Q: What is the target?

A: It is an endonuclease domain-containing protein from Bacteroidota, possibly just one domain of it. The binder is a nanobody that sits on a patch of helices and adjoining loops.

Q: The target sequence is: MNRENQIKNLDYLKERRRNLRKRLTPAEASLWSILKNRQAFGLKFRRQASIENYIVDFYCPKYKIVIELDGEPHFTEDQVNKDRLRDKRFQELGHKVLRYENLHVFDHPDFIFDDIKKIITSP

The starting nanobody is: QVQLQESGGGLVQAGGSLRLSCVASGRTSDIYPMVWFRQAPGKERKFVAAINSDLTEYAESVKGRFTISRDNAKNTVHLQMNSLKPEDTAVYYCHSIDYESGEAYWGKGTQVTVSS

Co-folded model of the target and the binder:
Amino acid sequence: MNRENQIKNLDYLKERRRNLRKRLTPAEASLWSILKNRQAFGLKFRRQASIENYIVDFYCPKYKIVIELDGEPHFTEDQVNKDRLRDKRFQELGHKVLRYENLHVFDHPDFIFDDIKKIITSP
Amino acid sequence: QVQLQESGGGLVQAGGSLRLSCVASGRTSDIYPMVWFRQAPGKERKFVAAINSDLTEYAESVKGRFTISRDNAKNTVHLQMNSLKPEDTAVYYCHSIDYESGEAYWGKGTQVTVSS
């Protein structure tokens, strides 16, 4: 019988979940702190939301707004192609995809809010 | 409820080094991330470096020359600036956000002047 299956200490799992939350990049943490609790135009955003088989960084279901943060450019052709197919699929499903480099969260957070505002106030 | 205080600025020759510090006081348990910005005369304030826990991010113009680090025991963040250039001349600001309230906090800034 394998004894590692007996690890079920709730304090251990609680500490692991806390450590995973500390794994947010500074840009992800900064953007979440200004999106959460309906701070952006009263909209509810979710972190790590699923759309089909994809997981997105932030998602507002009401307006189908997807927000993605790019930390570093990926140079492999496989990763570039997967990102392109992902974005095309989101657009086919009617999602509004907003993509920013991490620098934009720090230097131009107003652009992010302006883009959200344009979506929710489109004529 | 949170105060941020920068120190360590000054005048230095090009190629030199400076170490900035930002000390957080007050209710500090929920202020994350810690971010450095800089503002040159007549220009917009620009991102320099940020840290959340042990994860760091840098502006491309300082990558490889600047290192951000955190001393959790002292609620202090440091910015080690090496190979300084005249283009690094600016007022450097420490910034953070309270995770619970979303309130932003700014230090008063510290001047860095790099002479050629």

Numbering each chain sequentially, rather than by an antibody scheme, where do they meet?

A: Binder V35, F37, F47 and A50 gather around target F106. CDR2 lies along target K22 to A27, while CDR1 and CDR3 meet the helix bearing target A29 and S33. All structures and binding outcomes here come from computation, not from measurement.

Q: The first mutant is I51V/L55Y/Y99R. In CDR2, I51 grazes target P26 and L55 rests on target T25. In CDR3, Y99 lies against target A29 and S33, with a backbone hydrogen bond to K36. What happens?

A: It is predicted to weaken binding greatly. No reliable pose emerges, so the loss cannot be traced to any one edit.

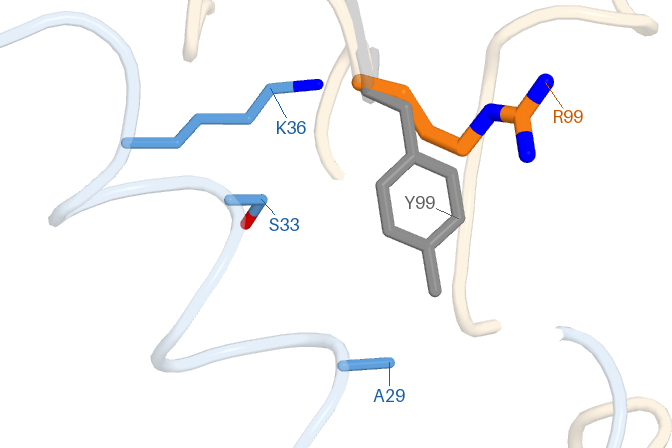
Y99R overlaid on the earlier pose near target A29, S33 and K36, with the old side chain gray, the new one orange and target residues blue. In every panel, a dashed line is a polar contact in that particular model; a bond that most other predictions lack is treated as absent in the text.

Q: What about S29D/E100D? S29 in CDR1 has no stable contact, and E100 in CDR3 only brushes target K36 and N37.

A: This is a predicted gain and becomes the running best. D100 forms salt bridges with target R21 and K36 and a backbone hydrogen bond to N37, while D29 stays unengaged. The shorter acid probably places its charge better between the basic side chains, though neither edit is tested alone.

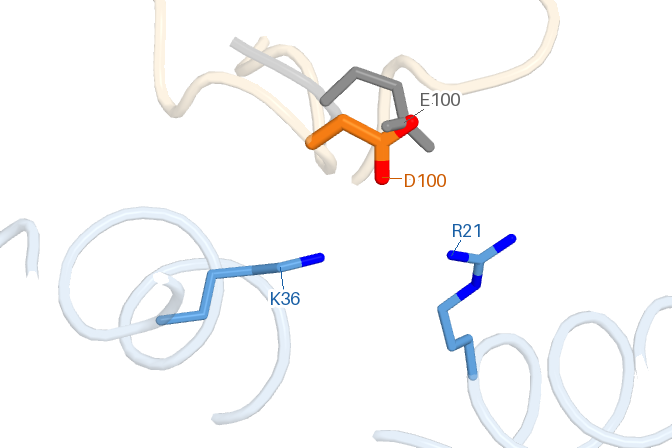
E100D with target R21 and K36.

Q: Next is L55Q/Y99F. L55 rests on target T25. Y99 now lies against target R21 and W32, hydrogen-bonding to W32 and, through its backbone, to K36. How does it fare?

A: The pair is predicted to be tolerated, with no real change, and is not kept. Q55 retains target T25 and hydrogen-bonds to the backbone of R23 and L24. F99 gives up the bond to target W32 but adds packing against L24 and A29. These trades may roughly cancel.

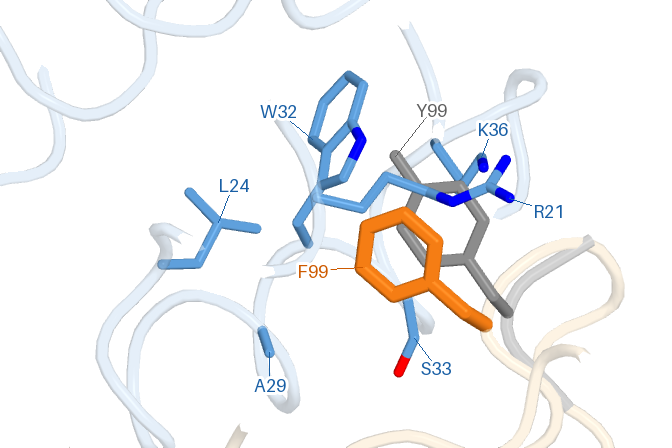
Y99F among target R21, L24, A29 and W32.

Q: And E57L/D100A? E57 in CDR2 lies against target P26 and N102, hydrogen-bonding to N102 and the A27 backbone. D100 pairs with target R21 and K36.

A: That is a poorer predicted binder. L57 touches target P26, N102, L103 and F106, while A100 hardly reaches K36 and N37. The added nonpolar contact apparently cannot repay the lost hydrogen bonds and salt bridges.

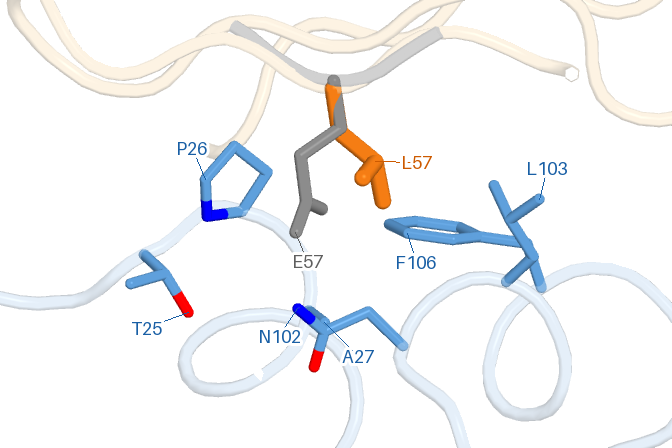
E57L beside target P26, A27, N102, L103 and F106.

Q: In Y32D/L55Q, the CDR1 residue Y32 starts out skimming target R21 and S33, with L55 on target T25. What is predicted?

A: A large predicted loss. D32 only grazes target R21, and Q55 again bonds to the backbone of target R23 and L24. Since L55Q is tolerated alongside Y99F, the effect may depend on the combination. The contacts do not explain its size.

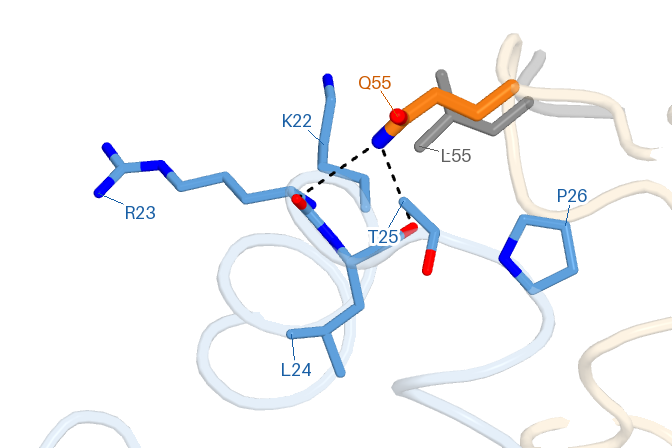
L55Q along target R23, L24 and T25.

Q: How about M34R/Y99F? M34 in CDR1 makes no lasting contact, and Y99 sits against target R21 and W32.

A: Predicted binding is essentially unchanged, and the running best stays. R34 finds no partner, while F99 touches target R21, L24, A29 and W32 without the hydrogen bonds to W32 and K36. Again the tyrosine hydroxyl looks dispensable.

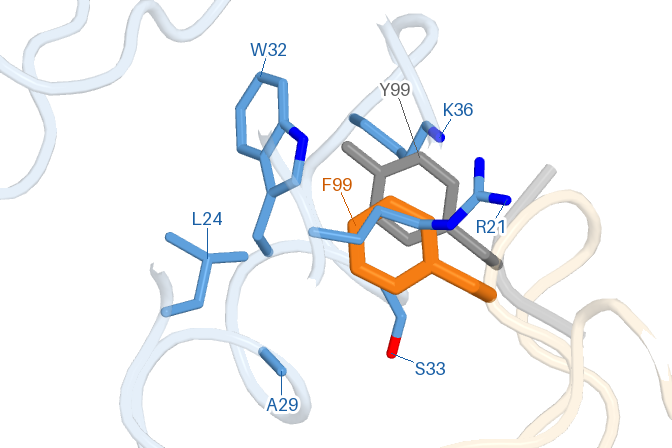
Y99F with target R21, L24, A29, W32 and K36.

Q: E57A/A59L changes the glutamate bonded to target A27 and N102, plus a CDR2 alanine that brushes target L103. What follows?

A: It is expected to be a weaker binder. A57 scarcely reaches target P26, and L59 has no stable contact. Binder P33 loses target P26, although binder N52 and I97 pick up target A29 and I34, respectively. Losing the glutamate's hydrogen bonds is a plausible cause.

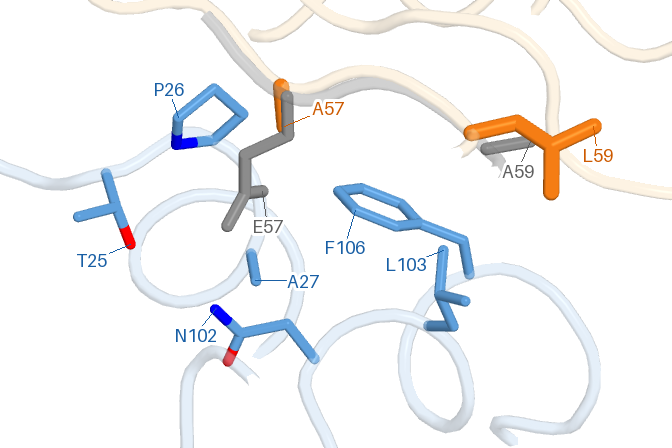
E57A/A59L near target P26, A27, N102 and L103.

Q: Take Y32E/P33R/Y99E. Y32 skims target R21 and S33, P33 in CDR1 fits against target P26, A29 and S30, and Y99 meets target R21 and W32. What is the result?

A: The set is predicted to be severely damaging, and it yields no trustworthy pose. Charged side chains may suit these packing positions poorly, but their effects cannot be separated.

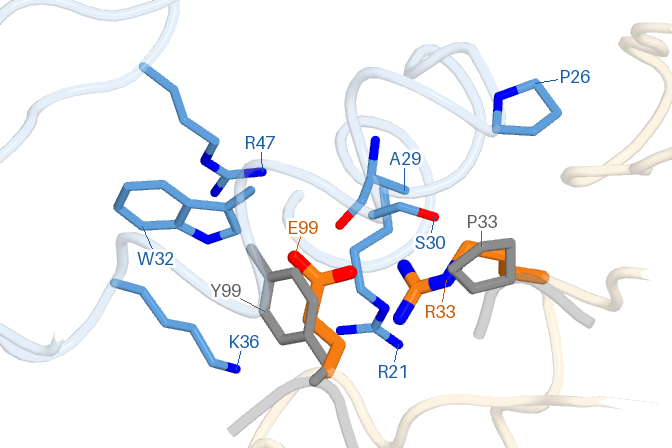
Y99E and P33R with target R21, P26, A29, S30 and W32.

Q: What of I97Q/S101L, both in CDR3? I97 leans on target S33, and S101 just reaches target Q39.

A: It is predicted to weaken binding. Q97 adds a hydrogen bond to target S33 and L101 grazes target K36, but binder D100 loses its salt bridge to that lysine. That indirect loss may outweigh the new bond.

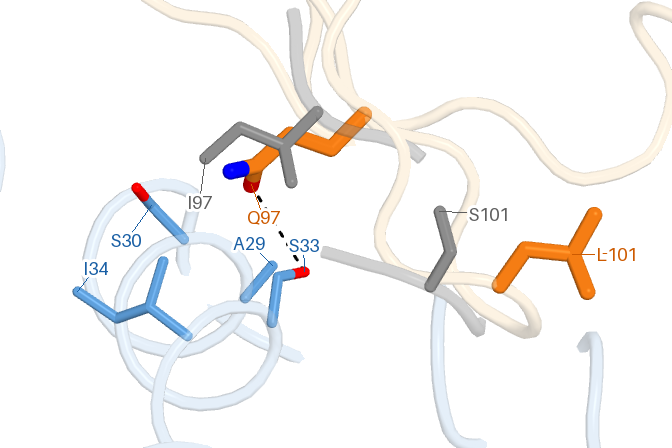
I97Q/S101L by target A29, S30, S33 and I34.

Q: Then comes Y32W/N52Y/L55A. Y32 skims target R21 and S33, and L55 rests on target T25. N52 in CDR2 touches target P26 and hydrogen-bonds to the backbone of R21 and L24. How does it compare?

A: It is a much poorer predicted binder, with no dependable pose. One possibility is that a bulky tyrosine cannot reproduce asparagine's close fit to the target backbone.

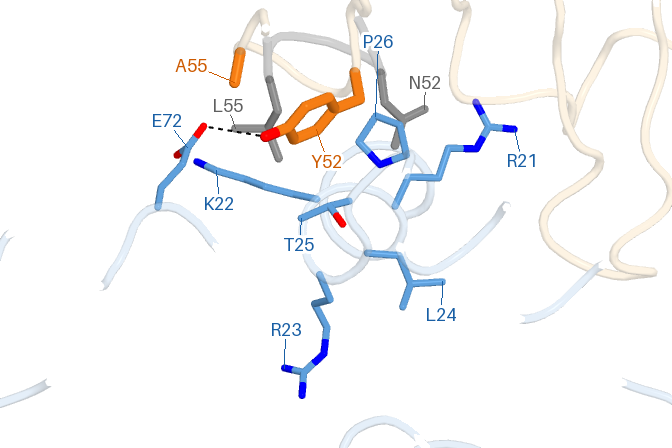
N52Y/L55A along target R21 to P26.

Q: And L55E/T56Y/D98Y? L55 contacts target T25, its neighbor T56 has no regular partner, and D98 in CDR3 lightly touches target S33.

A: The predicted loss is large. The binder's placement is uncertain, so there are no contacts to explain it.

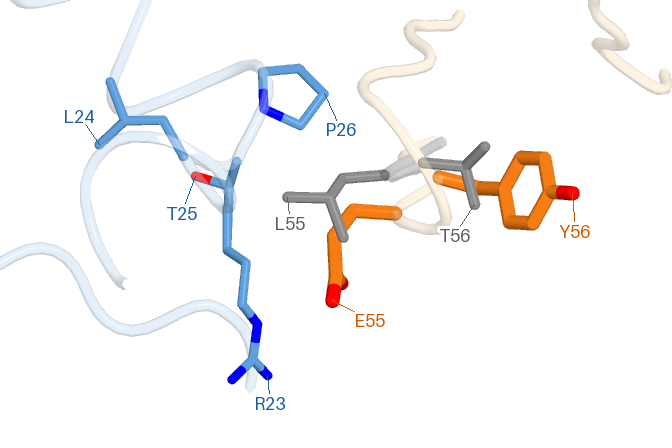
L55E/T56Y near target R23 to P26.

Q: L55F/Y58H/D98G also changes the leucine on target T25 and the aspartate near target S33, along with Y58 in CDR2, which grazes target L103. What happens?

A: This mutant is expected to be a far weaker binder. F55 still meets target T25, but H58 and G98 make no stable contacts. Elsewhere, binder P33 loses target S30, binder F37 loses target F106, and binder Y99 loses its hydrogen bond to target W32. Such scattered losses suggest a looser fit overall.

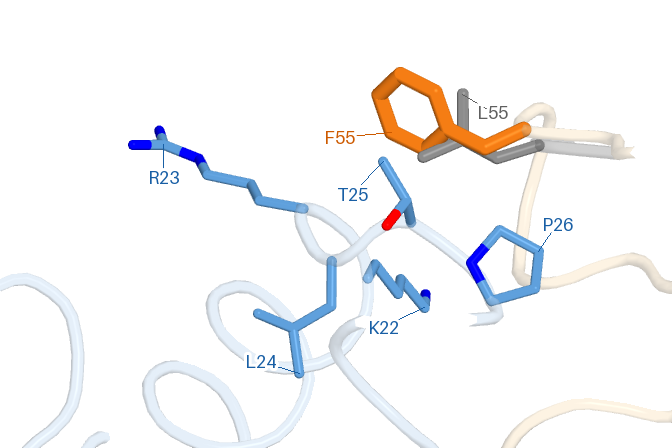
L55F beside target K22 to P26.

Q: What about L55G/Y99L, with L55 on target T25 and Y99 against target R21 and W32?

A: It is predicted to weaken binding sharply, and no clear pose results. Removing both the leucine side chain and the aromatic ring may strip away too much packing.

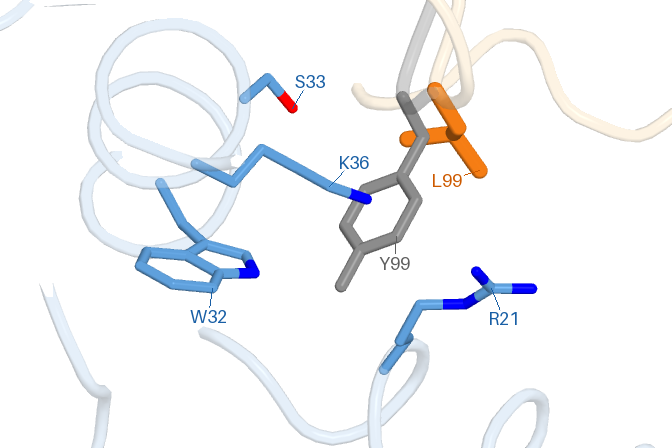
Y99L overlaid on the earlier pose near target R21, W32, S33 and K36.

Q: Consider Y32D/P33L/Y99F. Y32 skims target R21 and S33, P33 fits against target P26, A29 and S30, and Y99 meets target R21 and W32. How does it fare?

A: It is a better predicted binder, and all three edits join the running best. D32 has no stable contact, L33 lies against target P26 and S30, and F99 meets target L24 and W32 while keeping the backbone bond to K36. Nonpolar packing may improve. P33L is the newcomer here, but no mutant isolates it.

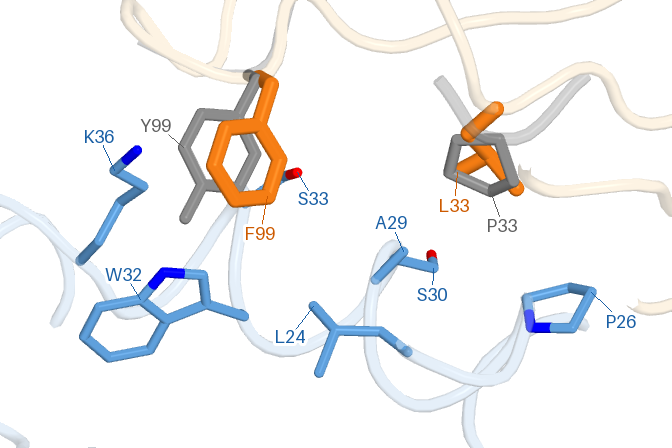
Y99F and P33L with target L24, P26, S30 and W32.

Q: In D30N/S53G, neither D30 in CDR1 nor S53 in CDR2 has a lasting target contact at this point. What is the outcome?

A: The pair is predicted to strengthen binding and is carried forward. N30 brushes target R21 and G53 brushes target K22, while binder N52 gains packing against target A29 and binder I97 against target S30. The benefit may be indirect, with the loops settling more closely.

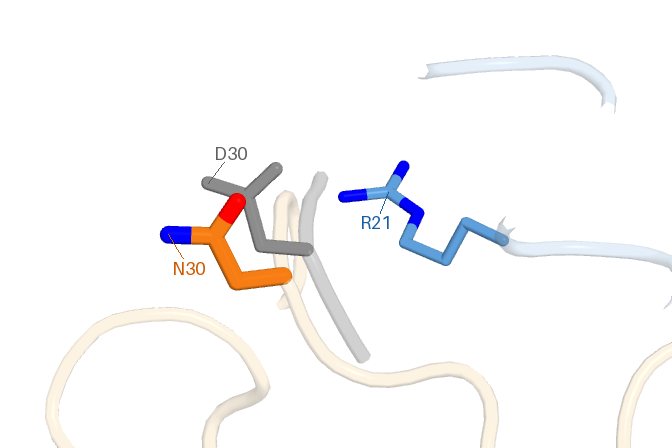
D30N beside target R21.

Q: And G53R/L55F, where G53 brushes target K22 and L55 rests on target T25?

A: That is predicted to be highly damaging. R53 finds no partner, and F55 touches target L24 and T25. Binder D100 gains a backbone bond to target K36, but the packing just gained by binder N52 and I97 disappears, as does the N52 bond to target R21. Larger side chains may unseat CDR2 from this basic stretch.

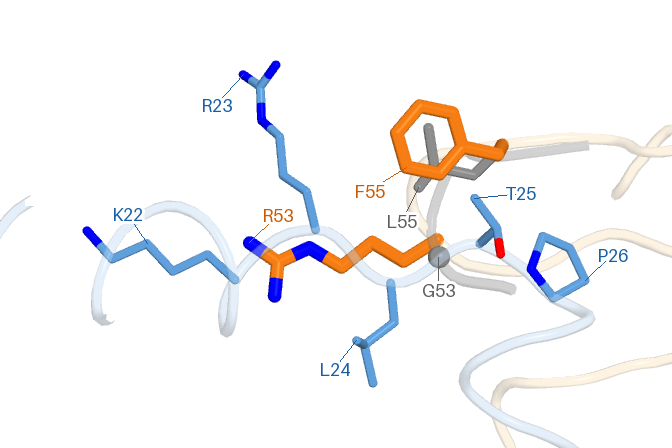
L55F and G53R along target K22 to P26.

Q: What does A50L/E57K do? A50 in CDR2 sits against target P26 and F106, and E57 bonds to target A27 and N102.

A: It brings a large predicted loss, and the pose changes. L50 touches only target P26, while K57 bonds to the backbone of target L24. Crowding at position 50, charge reversal at 57, or both may displace the binder.

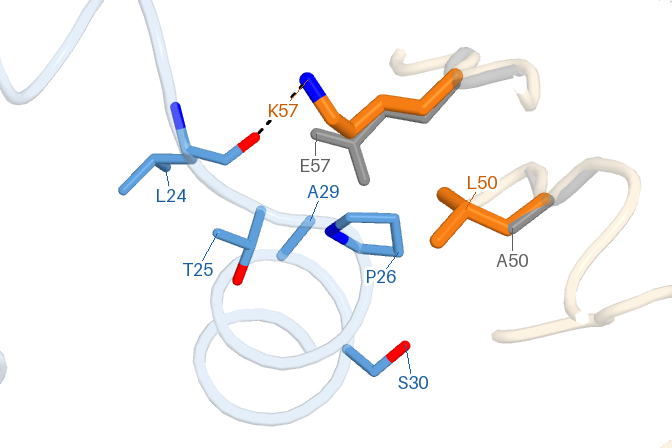
E57K and A50L near target L24, T25 and P26, with the old binder overlaid on the new pose.

Q: How about I97D/S101R? I97 leans on target S30 and S33, and S101 grazes target S33 and Q39.

A: It is a poorer predicted binder. D97 touches and hydrogen-bonds to target S33, and R101 brushes target K36. Binder D32 gains a salt bridge with target R21, and binder L33 reaches target A29. These gains do not explain the loss, though, as with I97Q, a polar group may be a poor substitute for isoleucine.

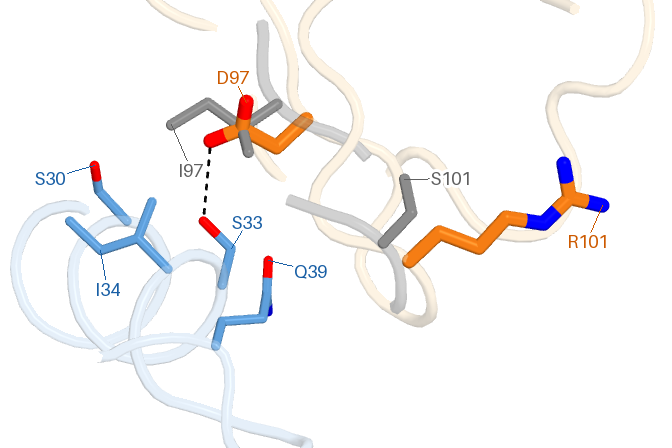
I97D/S101R by target S30, S33, I34 and Q39.

Q: And E57I/D100S? E57 bonds to target A27 and N102, while D100 pairs with target K36 and makes a backbone bond to N37.

A: It is expected to be a much weaker binder, with no reliable pose. As with E57L/D100A, removing both acids probably costs important polar anchors.

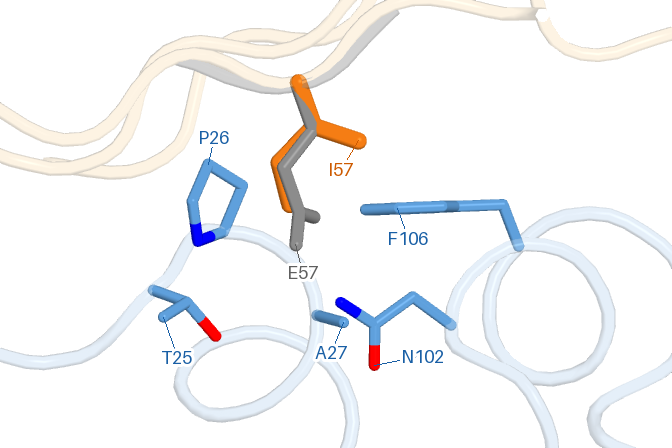
E57I overlaid on the earlier pose near target P26, A27 and N102.

Q: Which design is best overall?

A: The one carrying S29D/D30N/Y32D/P33L/S53G/Y99F/D100 in place of the starting residues, the last coming from E100D. It is a far better predicted binder than the start, with a confidently modelled interface. Its sequence is: QVQLQESGGGLVQAGGSLRLSCVASGRTDNIDLMVWFRQAPGKERKFVAAINGDLTEYAESVKGRFTISRDNAKNTVHLQMNSLKPEDTAVYYCHSIDFDSGEAYWGKGTQVTVSS

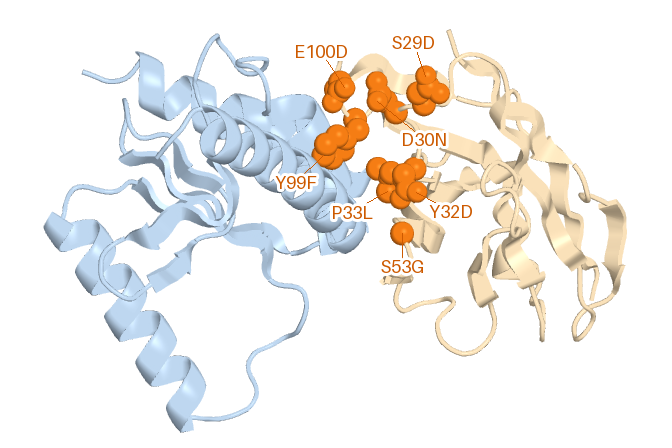
The final complex, with the target pale blue, the binder pale orange and side chains that differ from the start as orange spheres.

Q: What does this target want from a binder?

A: The predictions favor nonpolar packing flanked by well-placed polar groups. Binder V35, F37, F47 and a small A50 surround target F106. Binder L33 covers target P26 and S30, binder I97 meets target S30 and S33, and an aromatic ring at binder position 99 lies against target R21, L24 and W32.

Among polar residues, they favor binder N52 against the backbone of target R21 and L24, binder E57 bonded to target A27 and N102, and the short acid D100 paired with target K36. In CDR2, the best design also has glycine at 53 and leucine at 55, the latter on target T25.

They disfavor mutants that replace binder E57 or D100, make 97 polar, put a charge or leucine at 99, or add bulk at 50, 52, 53 or 55. Because the edits always come in groups, these preferences for individual positions remain inferences.